The surface this binder covers is a patch of short helical stretches and loops on a c-type cytochrome from Alloalcanivorax marinus, mixing acidic side chains with nonpolar ones and exposed backbone. Nothing here comes from a binding experiment; every structure and effect is predicted.

The target sequence, possibly one domain of the protein: MARALPDTLPALTADADTLDRGRDLYNDNCGICHGFSALGGGVVPDLRYLDEQGHQAFPAIVAGLYADKGMPSFAGDLSLEQVKAIHKYLIKRTGDLRRELQSAP

The starting minibinder, 66 residues long: SHARRQLEVAMKVVRFMLENPVPRELIEAVRRNMLEFLRRAEERGDEEAVRRYREMLRELRERFGV

A model of the two together, with the target as the first chain:
């Protein structure tokens, strides 16, 4: 089946400053593996396609839920507030992708 | 600084890959993205970051054949 974005996204309740912090934190901490614009693939997932369970588990994933699969823990590096800012940025990026796909010829 | 944090995380990830079995596709993704970070370090004239990224890229090539 073709890869589908979720029908709904978590509510995005973030101001511009929070989204700017989230973008910077993503690029600084996640980009080496997931790519500057979250364009991963294969084993390194494209985080714009995070499904509902991934959104619910996001803090746990960043804290090391998948360390045995190659994603190191950032529990000692990132506070919960910083993880939340990254998460909000990723929700924005999924919305951006949805709008882009809806506009494509 | 963002540049210093990006370098610190790159070093953490390379160490993780050296100490743990990881899929080759992950190593290839890290190499590809590290080349982008190297290119950016070159554009801003950050000689220390350029040296560090080149060392890590060399290590990836020698240890993993990428």
């Amino acid at each position: 089946m073709a890869r589908a974005l979720p029908d709904t996204l978590p509510a995005l309740t973030a101001d511009a400053d929070t989204l700017d912090r989230g973008r910077d934190l993503y690029n600084d901490n996640c980009g080496i593996c997931h790519g500057f614009s979250a364009l991963g693939g294969g084993v390194v997932p494209d985080l714009r396609y995070l499904d509902e369970q991934g959104h619910q588990a996001f803090p746990a994933i960043v804290a090391g839920l998948y360390a045995d699969k190659g994603m190191p823990s950032f529990a000692g590096d990132l506070s919960l507030e910083q993880v939340k800012a990254i998460h909000k940025y990723l929700i924005k990026r999924t919305g951006d992708l949805r709008r882009e796909l809806q506009s494509a010829p | 600084s963002h540049a210093r944090r990006q370098l610190e995380v790159a070093m953490k990830v390379v160490r993780f890959m050296l100490e743990n079995p990881v899929p080759r596709e992950l190593i290839e993704a890290v190499r590809r993205n590290m080349l982008e970070f190297l290119r950016r370090a070159e554009e801003r004239g950050d000689e220390e970051a350029v040296r560090r990224y080149r060392e890590m890229l060399r290590e990836l090539r020698e240890r993993f054949g990428v």

The binder's first helix runs past target D28, I32, P72 and D77, while its connecting loop and second helix cover target I32, C33, F36, V43 and V44. All mutations are in the binder, and each mutant is built from and compared with the template, the best design so far.

What happens to predicted binding if we go with F16L, P23R and N33P? It gets weaker, and no reliable pose emerges. In the template, F16 rests on target G70 and P72, P23 on target V43, and N33 hydrogen-bonds to the backbone of target I32 and C33. Proline cannot donate those bonds and may distort the second helix.

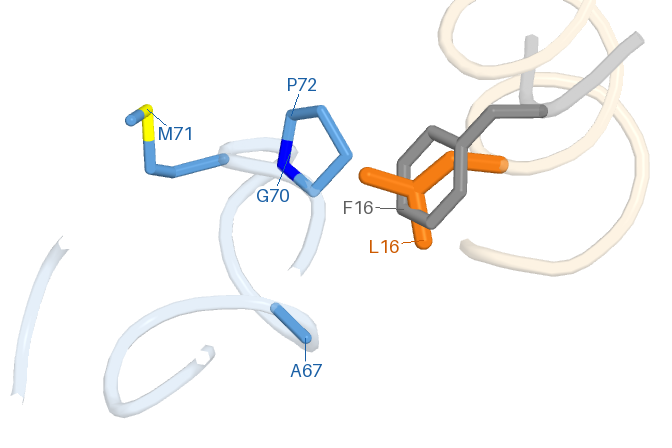
F16L near target A67, G70, M71 and P72, with the old side chain gray, the new one orange and target residues blue. Dashes in these pictures mark polar contacts in a single prediction; the text follows the consensus of the predictions, so the two can differ.

Would the A10R, F16Y, N33L mutant be a stronger or a weaker candidate for binding? Much weaker, the prediction suggests, with its placement uncertain. Arginine brings bulk and charge where A10 meets nonpolar target I32, tyrosine adds a hydroxyl to the ring at 16, and leucine cannot make N33's side-chain hydrogen bonds. Any of these could contribute.

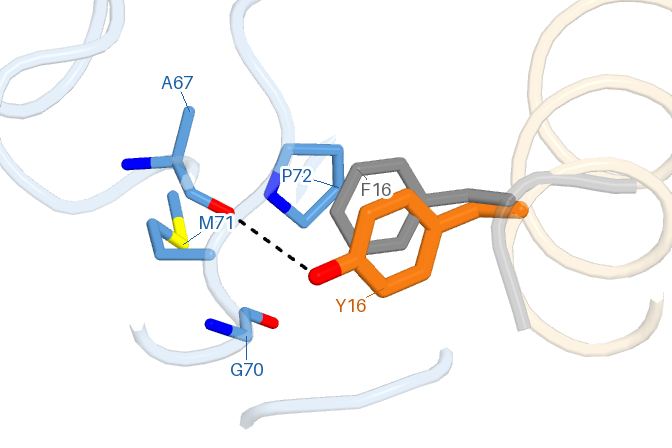
F16Y near target A67, G70, M71 and P72.

Is the A10R, F16T, E25Q mutant predicted to retain less affinity than the template? Yes, far less, and it has no dependable pose. Threonine offers little of the flat surface F16 lays on target P72, while E25Q neutralizes a residue touching target G42 and V43. Arginine at 10 is again suspect, but is never tried alone.

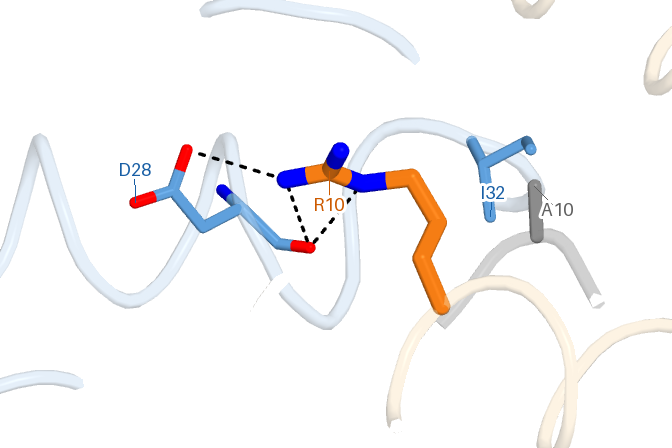
A10R near target D28 and I32.

What do V13H, L26R and N33Q do to modelled binding? They weaken it, leaving the pose unresolved. V13 in the first helix covers target I32 and C33, and L26 in the second covers target C33, V44 and G70. Polar replacements probably suit this greasy patch poorly.

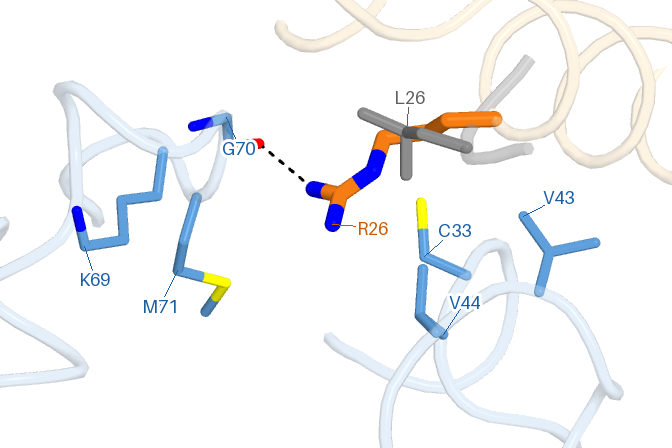
L26R near target C33, V43, V44 and K69 to M71.

Do R5Y, Q6N and F37L make a stronger or a weaker candidate? Neither; predicted binding is about equivalent. Y5 keeps R5's hydrogen bond to target N29 but loses the salt bridge to target D77. The shorter N6 only grazes target D28, where Q6 made a hydrogen bond, and L37 trades target I32 for F36. New packing by binder F16 and N33 may offset the losses, and the template stays.

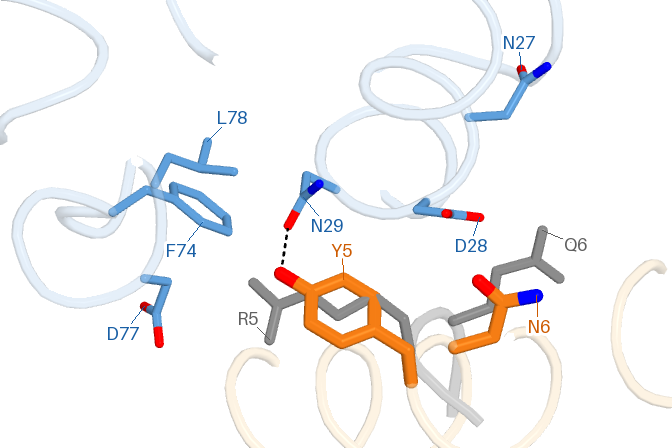
R5Y and Q6N near target N27, D28, N29, F74 and D77.

With Q6K, V9S and P23W, is less affinity expected? Yes, much less, and no convincing pose is found. Lysine could in principle pair with target D28, as Q6 does by hydrogen bonding. However, serine shrinks the surface V9 presents to target N29 and F74, and tryptophan may crowd the loop's contact with target V43.

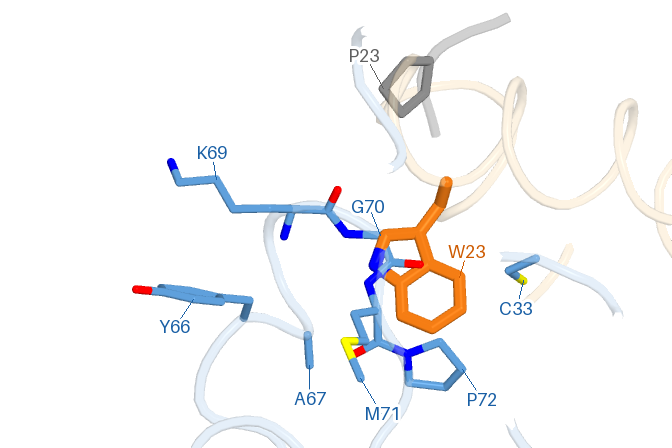
P23W overlaid on the template's pose, near target C33, Y66, A67 and K69 to P72.

How does predicted binding respond to F16H, P23I and E25W? It weakens, with no settled pose. Histidine is a smaller, more polar ring to set against target G70 and P72. The other two mutations alter residues touching target V43, including E25, which hydrogen-bonds to its backbone.

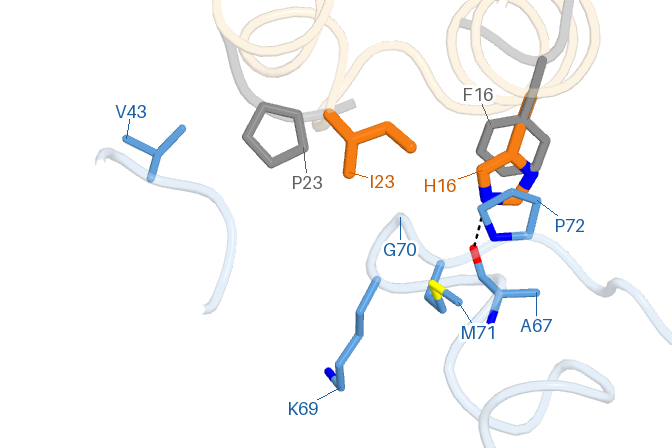
F16H and P23I near target V43, A67 and K69 to P72.

Would V13Y, F16M and E25A give a stronger or a weaker binder? Weaker, by the prediction, which cannot place it firmly. Tyrosine may be too large for V13's seat on target I32 and C33, methionine gives up the ring at 16, and alanine shortens the reach toward target V43.

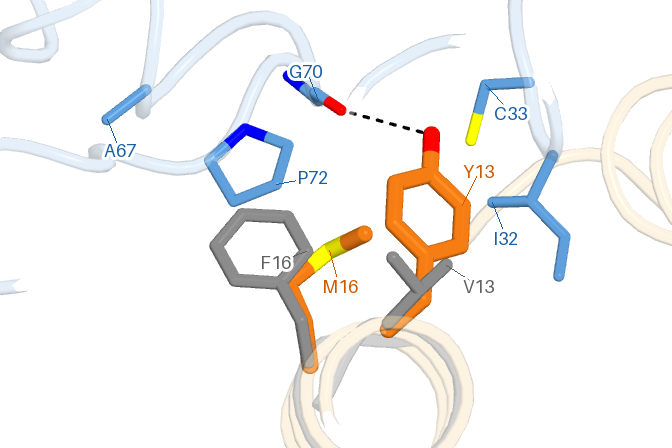
V13Y and F16M near target I32, C33, A67, G70 and P72.

Does the R5V, Q6D, A29T mutant retain less computed affinity? Yes, and its pose is doubtful. Removing R5's positive charge while placing aspartate beside target D28 plausibly creates repulsion. Threonine also adds a branch where A29 touches target V44.

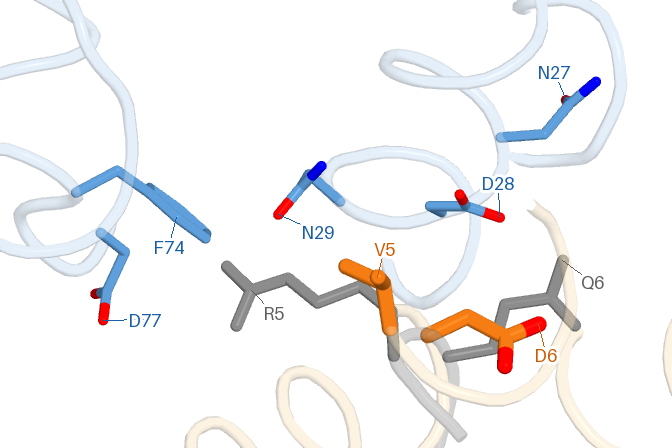
R5V and Q6D near target N27, D28, N29, F74 and D77.

What is predicted if we go with V13E, P23M and L26M? Binding gets far weaker, and the complex is poorly defined. The methionines keep nonpolar character near target V43 and V44, so the likeliest liability is glutamate's charge against target I32 and C33, though it is not isolated.

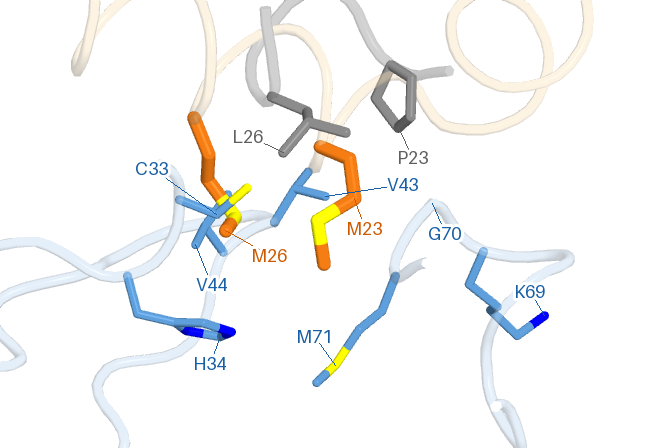
L26M and P23M overlaid on the template's pose, near target C33, H34, V43, V44 and G70.

Is the E25M, V30D, F37I mutant a stronger or a weaker prospect? Its predicted binding is weaker, with no trustworthy pose. V30 and F37 both lean on target I32 from the second helix, and aspartate would be costly to bury there. Methionine also removes E25's polar end.

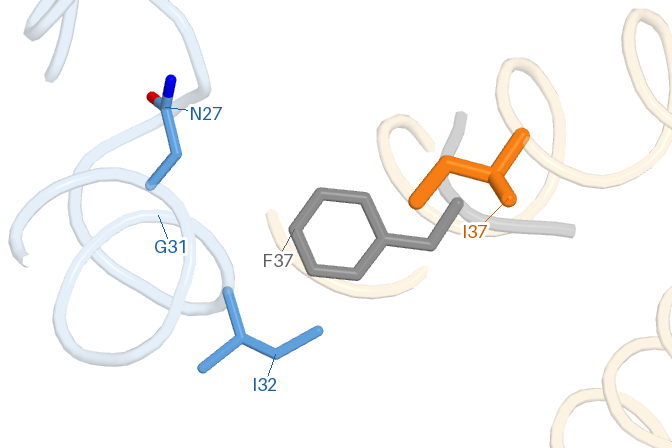
F37I overlaid on the template's pose, near target N27, G31 and I32.

Do H2N, Q6R and A29K leave less predicted affinity than the template has? No, the mutant holds far more and becomes the template. R6 turns Q6's hydrogen bond with target D28 into a salt bridge. K29 gives up A29's touch on target V44 to pack on target C33 and hydrogen-bond to its backbone. N2 keeps only a backbone hydrogen bond to target D28, without H2's packing. The new bonds from R6 and K29 plausibly outweigh the packing lost at binder 2, 9, 10 and 26, but the credit cannot be divided.

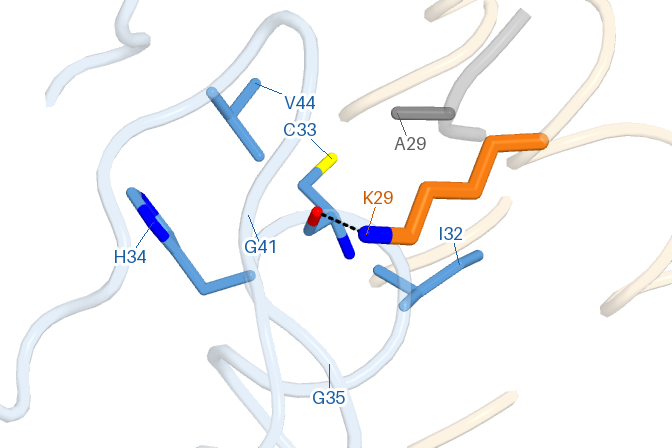
A29K near target I32 to G35, G41 and V44.

What happens to modelled binding with R4E, R5H and K29A? It falls sharply, and the pose becomes unreliable. Alanine cannot make K29's backbone bond, and histidine is unlikely to keep R5's salt bridge to target D77. R4 has no lasting contact, though reversing its charge may matter near an acidic surface.

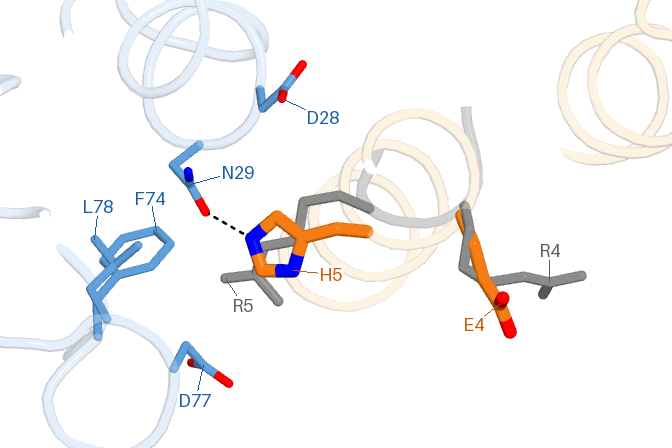
R5H and R4E near target D28, N29, F74, D77 and L78.

Would N2H, R4E and L26A make a stronger or a weaker candidate? Far weaker, it is predicted. H2 regains its packing on target D24 and D28, and position 4 still makes no steady contact. A26 only brushes target V44, where leucine covered both C33 and V44, and binder K29 loses its backbone bond. This suggests that leucine helps seat the second helix, although R4E may share the blame.

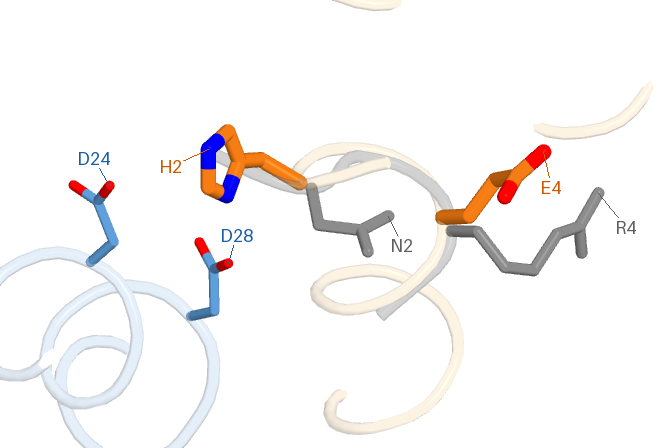
N2H and R4E near target D24 and D28.

Is the R6H, F16Q, M34I mutant expected to retain less affinity? Yes, far less. H6 hydrogen-bonds to target D28 but forms no salt bridge. Q16 still lies on target G70 and P72 and adds a bond to the backbone of target A67, while position 34 hardly reaches target I32 with either side chain. Binder K29 again loses its bond, so the new one at 16 apparently cannot cover the losses.

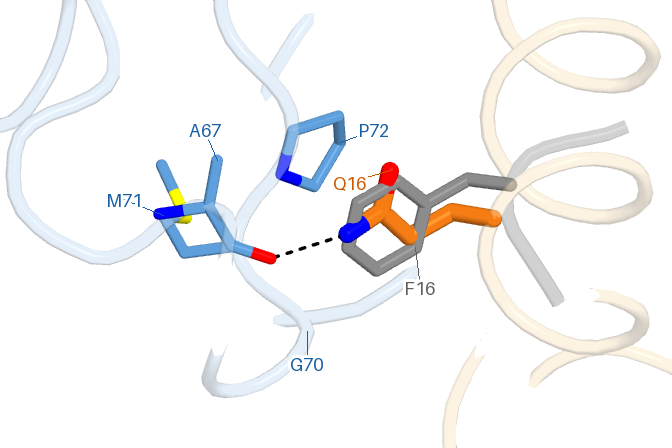
F16Q near target A67, G70, M71 and P72.

What do M11E, V13I and E43A do to predicted binding? It improves, and this mutant becomes the template. I13 packs on target C33 as valine did, with one more carbon. Binder positions 11 and 43 make no steady contact before or after, and binder F37 leaves target I32. A snugger fit at 13 is possible, but the contacts do not explain the gain.

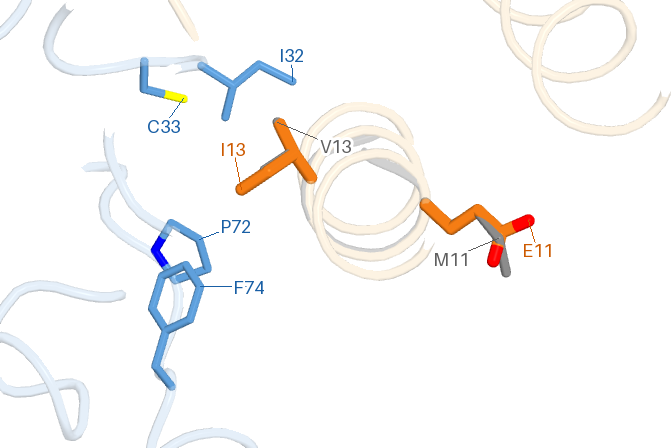
V13I and M11E near target I32, C33, P72 and F74.

This last template is the best design overall, carrying H2N, Q6R, M11E, V13I, A29K and E43A. It is predicted to bind far better than the start, with a confidently modelled interface.

Its sequence: SNARRRLEVAEKIVRFMLENPVPRELIEKVRRNMLEFLRRAEARGDEEAVRRYREMLRELRERFGV

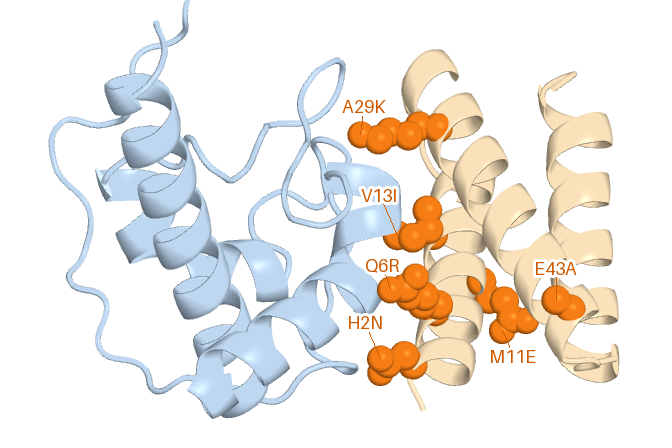
The final complex, with the target pale blue, the binder pale orange and side chains that differ from the start as orange spheres.

For this target, the predictions favor a nonpolar center flanked by positive charges. The center uses binder I13 and L26 on target C33, V30 on target I32, F16 on target G70 and P72, and P23 and L26 on target V43. Arginine at 6 pairs with target D28, and lysine at 12, never varied, with target D77. Lysine at 29 and asparagine at 33 bond to the backbone of target C33 and I32, respectively. Positions 5 and 37 look more flexible, accepting tyrosine and leucine in one mutant.

The predictions disfavor charged or aromatic side chains at 13, arginine at 10, an acid at 6 or 30, replacing F16, P23, E25, L26 or N33, and shortening K29. Since mutations always come in threes, these preferences are inferences from combinations.